# Side-chain replacements in a minibinder against a Fis family transcriptional regulator

The target was a Fis family transcriptional regulator from the Terrabacteria group.

Target sequence: MERSENNTCSNAREAETGDSSGTLQNRSPWEFYDLLIKGIPEDLAVHDYCLGTHWSYVEADCGMGVSFTCKGGAKRQAKNDLRRCSLRAMAQLAKSWCFEEATLGVAALNAYYAQKHLLDPLGAVYDEPVERPDGTVRSKDAFELYRPRIAAQGNANVVVVGHFPHVDRIAEYANLTVLERNCSQPLDTPDPACEYVVPMADYAFVTGVTIINKTAPRLLDLAKNATTVMVGPSVVMSSQLFDRGVDMLAGSVVADPEKARFAVKSGAGQFFGEALQMTSITRKRA

Starting binder sequence: REPTIDDVFDYLEDNGIDPFDDVTYDDLLEVFGGDEDALEAFLEKYNIDPDDLSEYFFEKYFQY

Backbone model:
């Protein structure tokens, strides 16, 4: 009965998952998530959170993390009030099949990992905002960073998981496949095609939303022969992902918690460049 | 050629209209040169509610 704090914050099925240590036949499919969650100190508390219409945040002792709000999946099982959770306990929600819960779990992971003081020793690069004609700002994205390399290769096979704005332009200089779970645009290919195209890719750009919906571990395994970039604010900014073959994490840090909080609560579709600062960390090569 | 989702998105951005906020039917109609029949065909082809275009872009470009 004295273990109530963890029980109070989580009714996820976290017991019995302790043996994911990499035994030869029994690697847990949850190892990806377990290692991320275990990296969070146990003594960090959640102060506030919001599951918003478009974006969500978790605010803890250490900082604020955001994630794109994903909806659907299994029925909600977490308690209605999670403010009594430790941050690590909230991060366990990343393993939930309720995608609203998993959204909060990923935001919780980034409340810890997406901190400038953790990222700066890893060589984090903070993209300069690009001002648009309407006076709003956007960050230069990972696709723009890689374009010269891809084009110089000639006939590169490029896979993009999730249809980001402007990715169709890649077809002008590479063999582009865009994977989607709900195909609606001419270049969209149904995501089961990942088993055929990702192993052959020279470059793979993978949305951080795959961490929420649990498709990321398989996609990263398939992409082991590619230069692999995870893209978007839902990317968990942990260097542990380099051990999964990721070459660059192109995500964000919360630059202004007050603006991020208001943007999330108001249902804003965009707050890049004011509340979020896009940032990347790159796998170091020997 | 017929406009794609990215073409409409780019046109709005180039004209100072945030595709994720405050897009009006008249903004969309301008992309199609005032041709309501072309706009309605586009909306039907992509199953877009013109009153929710900003939501459509948000879901299209950020969901997976």
């Amino acid at each position: 009965m004295e273990r109530s704090e963890n029980n109070t914050c989580s009714n996820a099925r976290e017991a019995e998952t302790g043996d994911s240590s990499g035994t030869l036949q029994n690697r847990s499919p949850w190892e990806f998530y377990d290692l991320l969650i275990k990296g969070i100190p146990e003594d960090l508390a959640v102060h506030d959170y919001c599951l918003g219409t478009h974006w969500s945040y978790v605010e803890a002792d250490c900082g604020m993390g955001v994630s794109f709000t994903c909806k659907g999946g299994a029925k909600r099982q977490a308690k209605n009030d999670l403010r009594r959770c430790s941050l690590r306990a909230m991060a366990q929600l990343a393993k939930s099949w309720c995608f609203e819960e998993a959204t909060l779990g990923v935001a919780a992971l980034n409340a810890y990992y997406a901190q400038k003081h953790l990222l700066d020793p890893l060589g984090a690069v903070y993209d300069e905002p690009v001002e648009r004609p309407d006076g709003t700002v956007r960050s230069k994205d990972a696709f723009e960073l890689y374009r010269p390399r891809i084009a110089a290769q000639g006939n590169a096979n490029v896979v993009v998981v999730g249809h980001f704005p402007h990715v169709d332009r890649i077809a002008e200089y590479a063999n582009l496949t865009v994977l989607e779970r709900n195909c609606s645009q001419p270049l969209d290919t149904p995501d089961p095609a990942c088993e055929y195209v990702v192993p052959m890719a020279d470059y793979a750009f993978v949305t951080g939303v795959t961490i929420i919906n649990k498709t990321a571990p398989r996609l990263l395994d398939l992409a082991k022969n590619a230069t692999t970039v995870m893209v978007g604010p839902s990317v968990v900014m942990s260097s542990q992902l380099f051990d999964r073959g990721v070459d660059m994490l192109a995500g964000s840090v919360v630059a202004d918690p007050e603006k991020a909080r208001f943007a999330v609560k108001s249902g804003a579709g965009q707050f890049f460049g004011e509340a979020l600062q896009m940032t990347s960390i790159t796998r170091k090569r020997a | 050629r017929e406009p794609t989702i990215d073409d409409v998105f780019d046109y709005l951005e180039d004209n100072g209209i945030d595709p994720f906020d405050d897009v009006t039917y008249d903004d969309l109609l301008e992309v199609f040169g005032g041709d309501e029949d072309a706009l309605e065909a586009f909306l039907e082809k992509y199953n877009i509610d013109p009153d929710d275009l900003s939501e459509y872009f948000f879901e299209k470009y950020f969901q997976y």

All structures and binding effects described here were predicted by computation, and none was measured.

## Round 1

The combination p.Tyr61Ser/p.Gln63Lys/p.Tyr64Gln was predicted to impair binding relative to the starting design. Binder Tyr61 had rested against target His163, Phe164 and Pro165, and binder Gln63 against target Phe68. Binder Tyr64 had nestled among target Val161, Thr207, Val209 and Thr210 while hydrogen-bonding to Asp191. The variant could not be placed reliably, perhaps for want of the aromatic rings, although no replacement could be singled out.

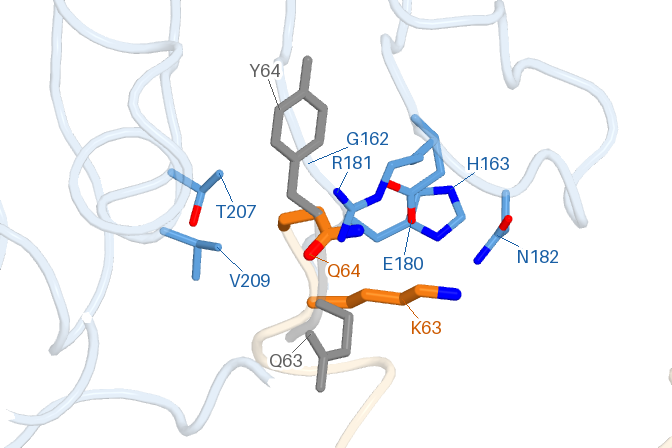
Replacements p.Tyr64Gln and p.Gln63Lys with target His163, Glu180, Arg181 and Val209, showing old side chains in gray, new ones in orange and target residues in blue. Each close-up shows one of several predicted models, with close polar atoms joined by dashes; the text counts only contacts that most of the models share.

## Round 2

For p.Glu13Arg, the predicted effect was negative. Glu13, in the binder's first helix, had formed a salt bridge with target Arg132. Reversing the charge plausibly turned attraction into repulsion, though the modelled complex was too uncertain to confirm this.

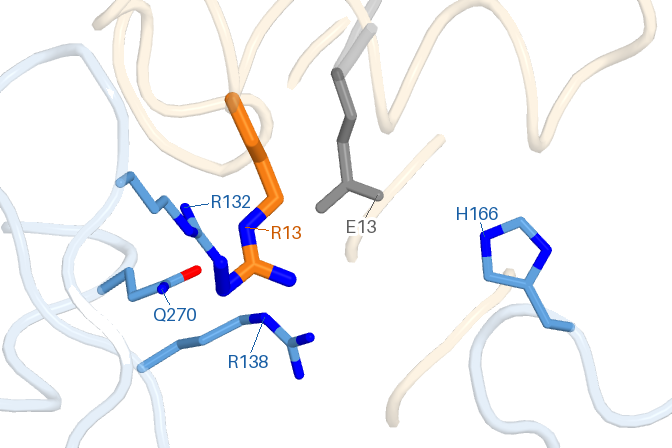
Replacement p.Glu13Arg with target Arg132, Arg138, His166 and Gln270.

## Round 3

The replacement p.Phe62Leu was predicted to destabilize the complex. Phe62, in the binder's fourth helix, had met an aromatic cluster of target Trp55, Phe68 and Phe272. Leucine yielded no dependable binding geometry, suggesting that this patch needed a broad, flat ring as well as hydrophobicity.

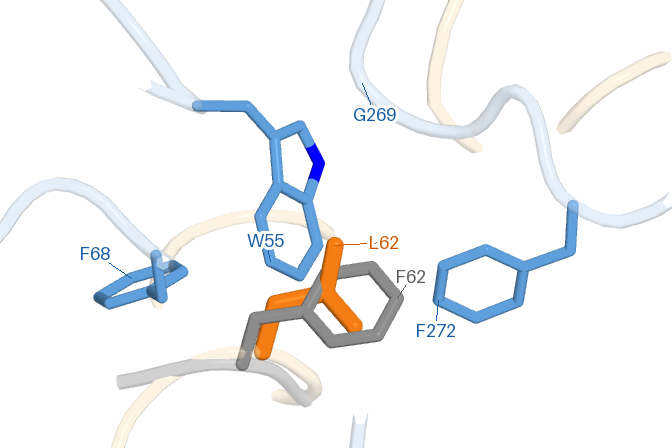
Replacement p.Phe62Leu with target Trp55, Phe68 and Phe272.

## Round 4

A variant carrying p.Glu13Ala/p.Phe58Trp/p.Tyr64Ile was predicted to bind more weakly. It removed the binder's salt-bridging carboxylate and the Tyr64 ring, and enlarged residue 58, which had lain against target His54, Trp55, Phe68 and Gly269. Its placement was unresolved, and any of these changes might have contributed. The starting design remained the running best.

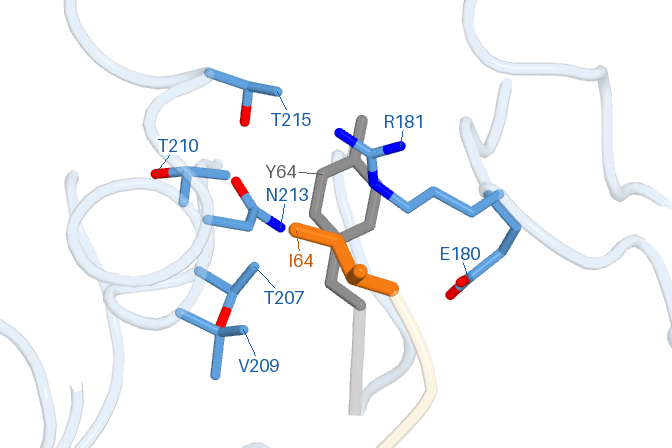
Replacement p.Tyr64Ile with target Glu180, Thr207, Val209 and Thr210.

## Round 5

With p.Ile5Val, the predicted effect was strongly positive. Ile5, in the binder's first helix, had leaned on target Gln185. Valine kept that contact and added a backbone hydrogen bond to the same residue. Binder Asp6 also gained a hydrogen bond to target His163, although binder Asp10 now lay near the like-charged target Asp168. The shorter side chain may have let the helix settle closer. This variant became the running best.

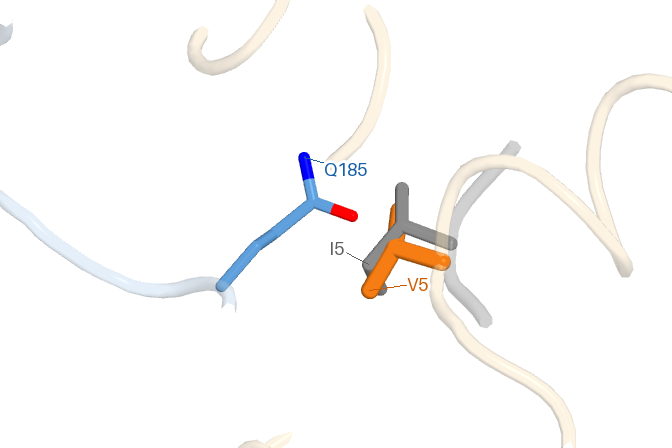
Replacement p.Ile5Val with target Gln185.

## Round 6

Together, p.Phe20His/p.Glu55Ile/p.Lys60Ser were predicted to diminish binding sharply. Binder Phe20 had only grazed target Gly269, but binder Glu55 had hydrogen-bonded to target His54. Binder Lys60 had touched target His163 and Gln185, with a hydrogen bond to Ser184 and a salt bridge to Asp188. Isoleucine lacks a polar side chain and serine has little reach, which might explain why no convincing complex emerged.

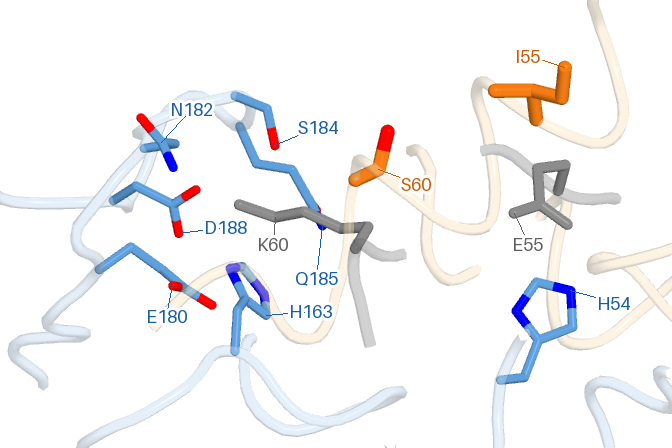
Replacements p.Lys60Ser and p.Glu55Ile with target His54, His163, Ser184 and Asp188.

## Round 7

The replacement p.Tyr56Phe was predicted to impair binding. Tyr56, in the binder's fourth helix, had hydrogen-bonded to target Ser184, whereas phenylalanine made no lasting contact. Some new contacts appeared elsewhere, but binder Val5 lost its backbone hydrogen bond to target Gln185. The hydroxyl probably helped position the binder along this target loop.

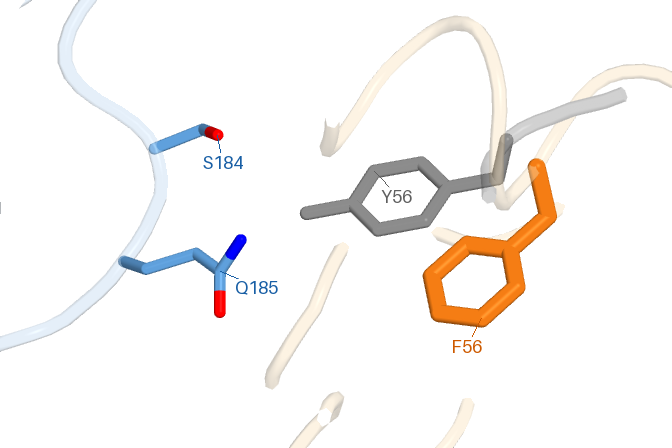
Replacement p.Tyr56Phe with target Ser184 and Gln185.

## Round 8

On its own, p.Tyr64Val was predicted to destabilize the complex severely. The binder's terminal tyrosine had combined extensive packing with a hydrogen bond to target Asp191, and valine left the binding arrangement uncertain. Like glutamine and isoleucine earlier, it presumably could not supply both a large ring and a polar tip.

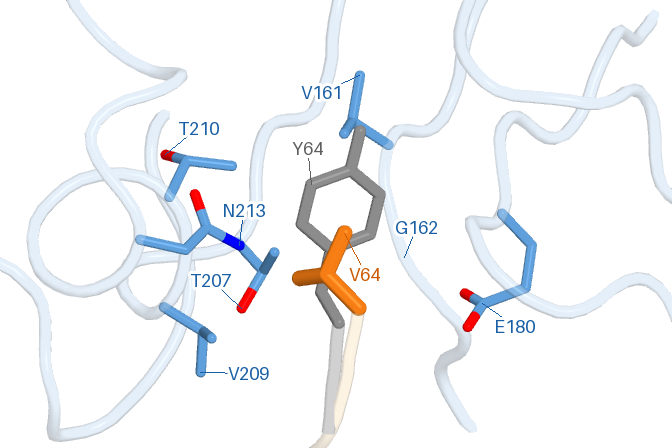
Replacement p.Tyr64Val with target Val161, Thr207, Val209 and Thr210.

## Round 9

The p.Tyr61Lys variant was predicted to bind much more weakly, and it found no well-defined position. A flexible, charged chain was probably a poor substitute for the binder ring that had covered target His163, Phe164 and Pro165.

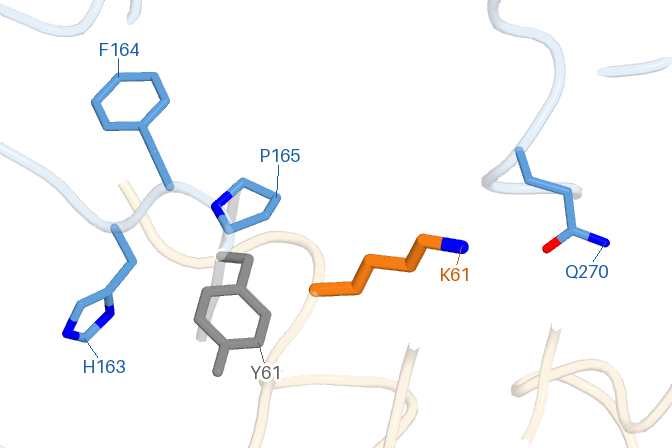
Replacement p.Tyr61Lys with target His163, Phe164 and Pro165.

## Round 10

For p.Tyr61Ala, the predicted effect was strongly negative. Alanine offered little surface to the same target loop, and the modelled complex was again unreliable. Because an uncharged residue also fared badly, loss of the ring was a likelier explanation at this position than charge alone.

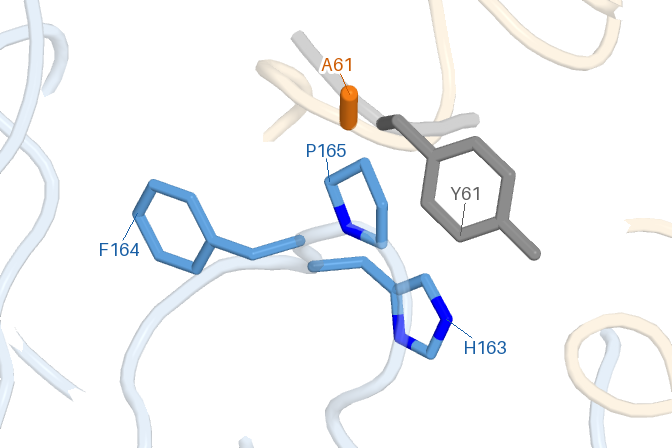
Replacement p.Tyr61Ala with target His163, Phe164 and Pro165.

## Round 11

Combining p.Phe20Arg/p.Tyr56Phe/p.Phe58Met was predicted to impair binding greatly. The binder gave up the hydroxyl that had engaged target Ser184, the ring against target His54, Trp55 and Phe68, and the ring brushing target Gly269. No trustworthy geometry resulted. Although p.Tyr56Phe had already been unfavorable alone, the shares of the other replacements were unknown.

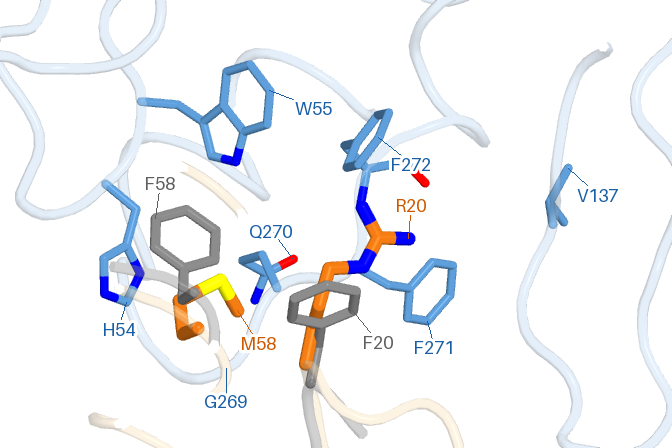
Replacements p.Phe58Met and p.Phe20Arg, overlaid on the earlier design's pose, with target His54, Trp55 and Gly269.

## Round 12

The replacement p.Phe58Val was predicted to boost binding. In the binder's fourth helix, valine retained contact with target His54 and Phe68, gave up Trp55 and picked up Gly269. A compact hydrophobic group may have fitted more easily here, consistent with, though not established by, the earlier combinations containing tryptophan or methionine. The variant became the running best, with Val5 retained.

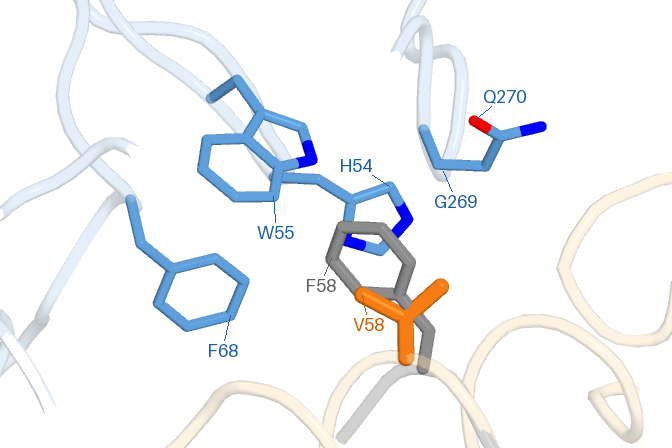
Replacement p.Phe58Val with target His54, Trp55, Phe68 and Gly269.

## Round 13

Jointly, p.Phe9Tyr/p.Glu55Asp/p.Lys60Phe were predicted to stabilize the complex. Binder Tyr9 kept the contact with target Pro165 but lost that with His166. Binder Asp55 hydrogen-bonded to target His54, which Glu55 had merely touched in the running best.

Binder Phe60 surrendered lysine's bonds to target Ser184 and Asp188, but still lay against His163 and Gln185. Its backbone now hydrogen-bonded to target His163, while binder Asp6 lost its bond to that residue. The salt bridge thus appeared dispensable, though no replacement could be credited individually. All three entered the running best.

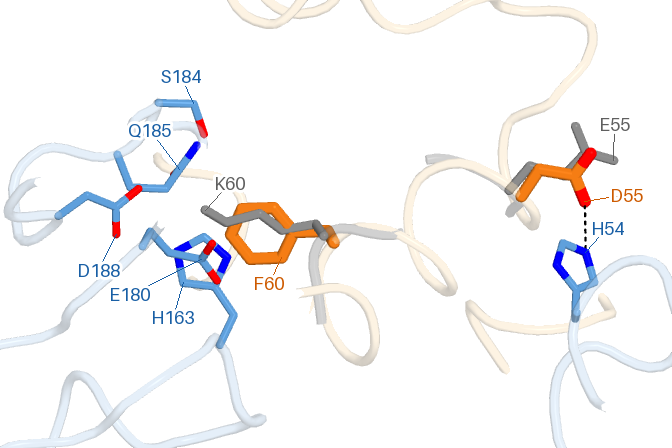
Replacements p.Lys60Phe and p.Glu55Asp with target His54, His163, Gln185 and Asp188.

## Round 14

With p.Glu59Arg, predicted binding was essentially unchanged. Binder Glu59 had only skimmed target His54 and Phe68, and arginine made no persistent contact, so charge probably mattered little at this marginal site. The replacement was not kept.

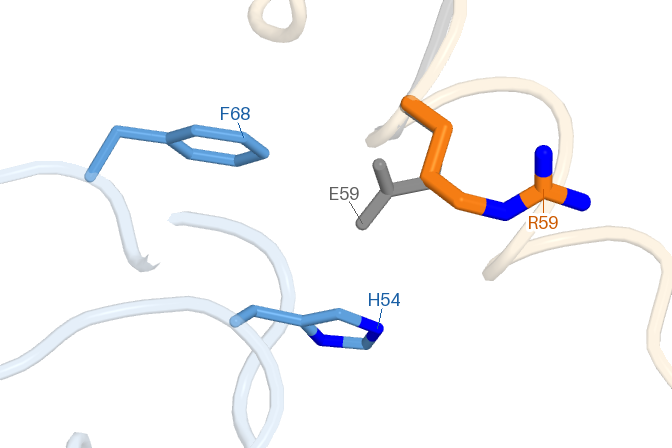
Replacement p.Glu59Arg with target His54 and Phe68.

## The resulting design

The best design overall came from round 13 and carried p.Ile5Val/p.Phe9Tyr/p.Glu55Asp/p.Phe58Val/p.Lys60Phe. It was predicted to bind much more tightly than the starting design, with a confidently modelled interface.

Final binder sequence: REPTVDDVYDYLEDNGIDPFDDVTYDDLLEVFGGDEDALEAFLEKYNIDPDDLSDYFVEFYFQY

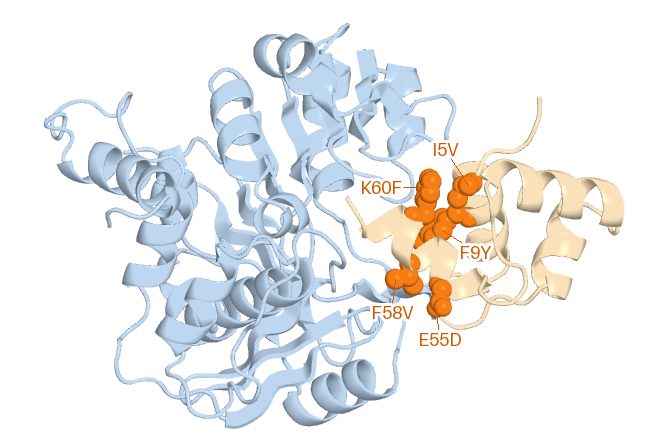
The whole final complex, with the target in pale blue, the binder in pale orange and side chains differing from the start as orange spheres.

## What the predictions favored

The predictions favored aromatic anchors near the binder's C-terminus: Tyr61 against target His163 to Pro165, Phe62 against target Trp55, Phe68 and Phe272, and Tyr64 beside target Val161 and Val209, reaching Asp191. They also favored the hydroxyl of binder Tyr56 and compact valines at binder positions 5 and 58, facing target Gln185 and Phe68 respectively. Binder Tyr9, Asp55 and Phe60 were supported only as a set.

The changes to avoid, by these predictions, were non-aromatic residues at binder positions 61, 62 and 64, removal of the Tyr56 hydroxyl, and arginine in place of the acidic binder Glu13.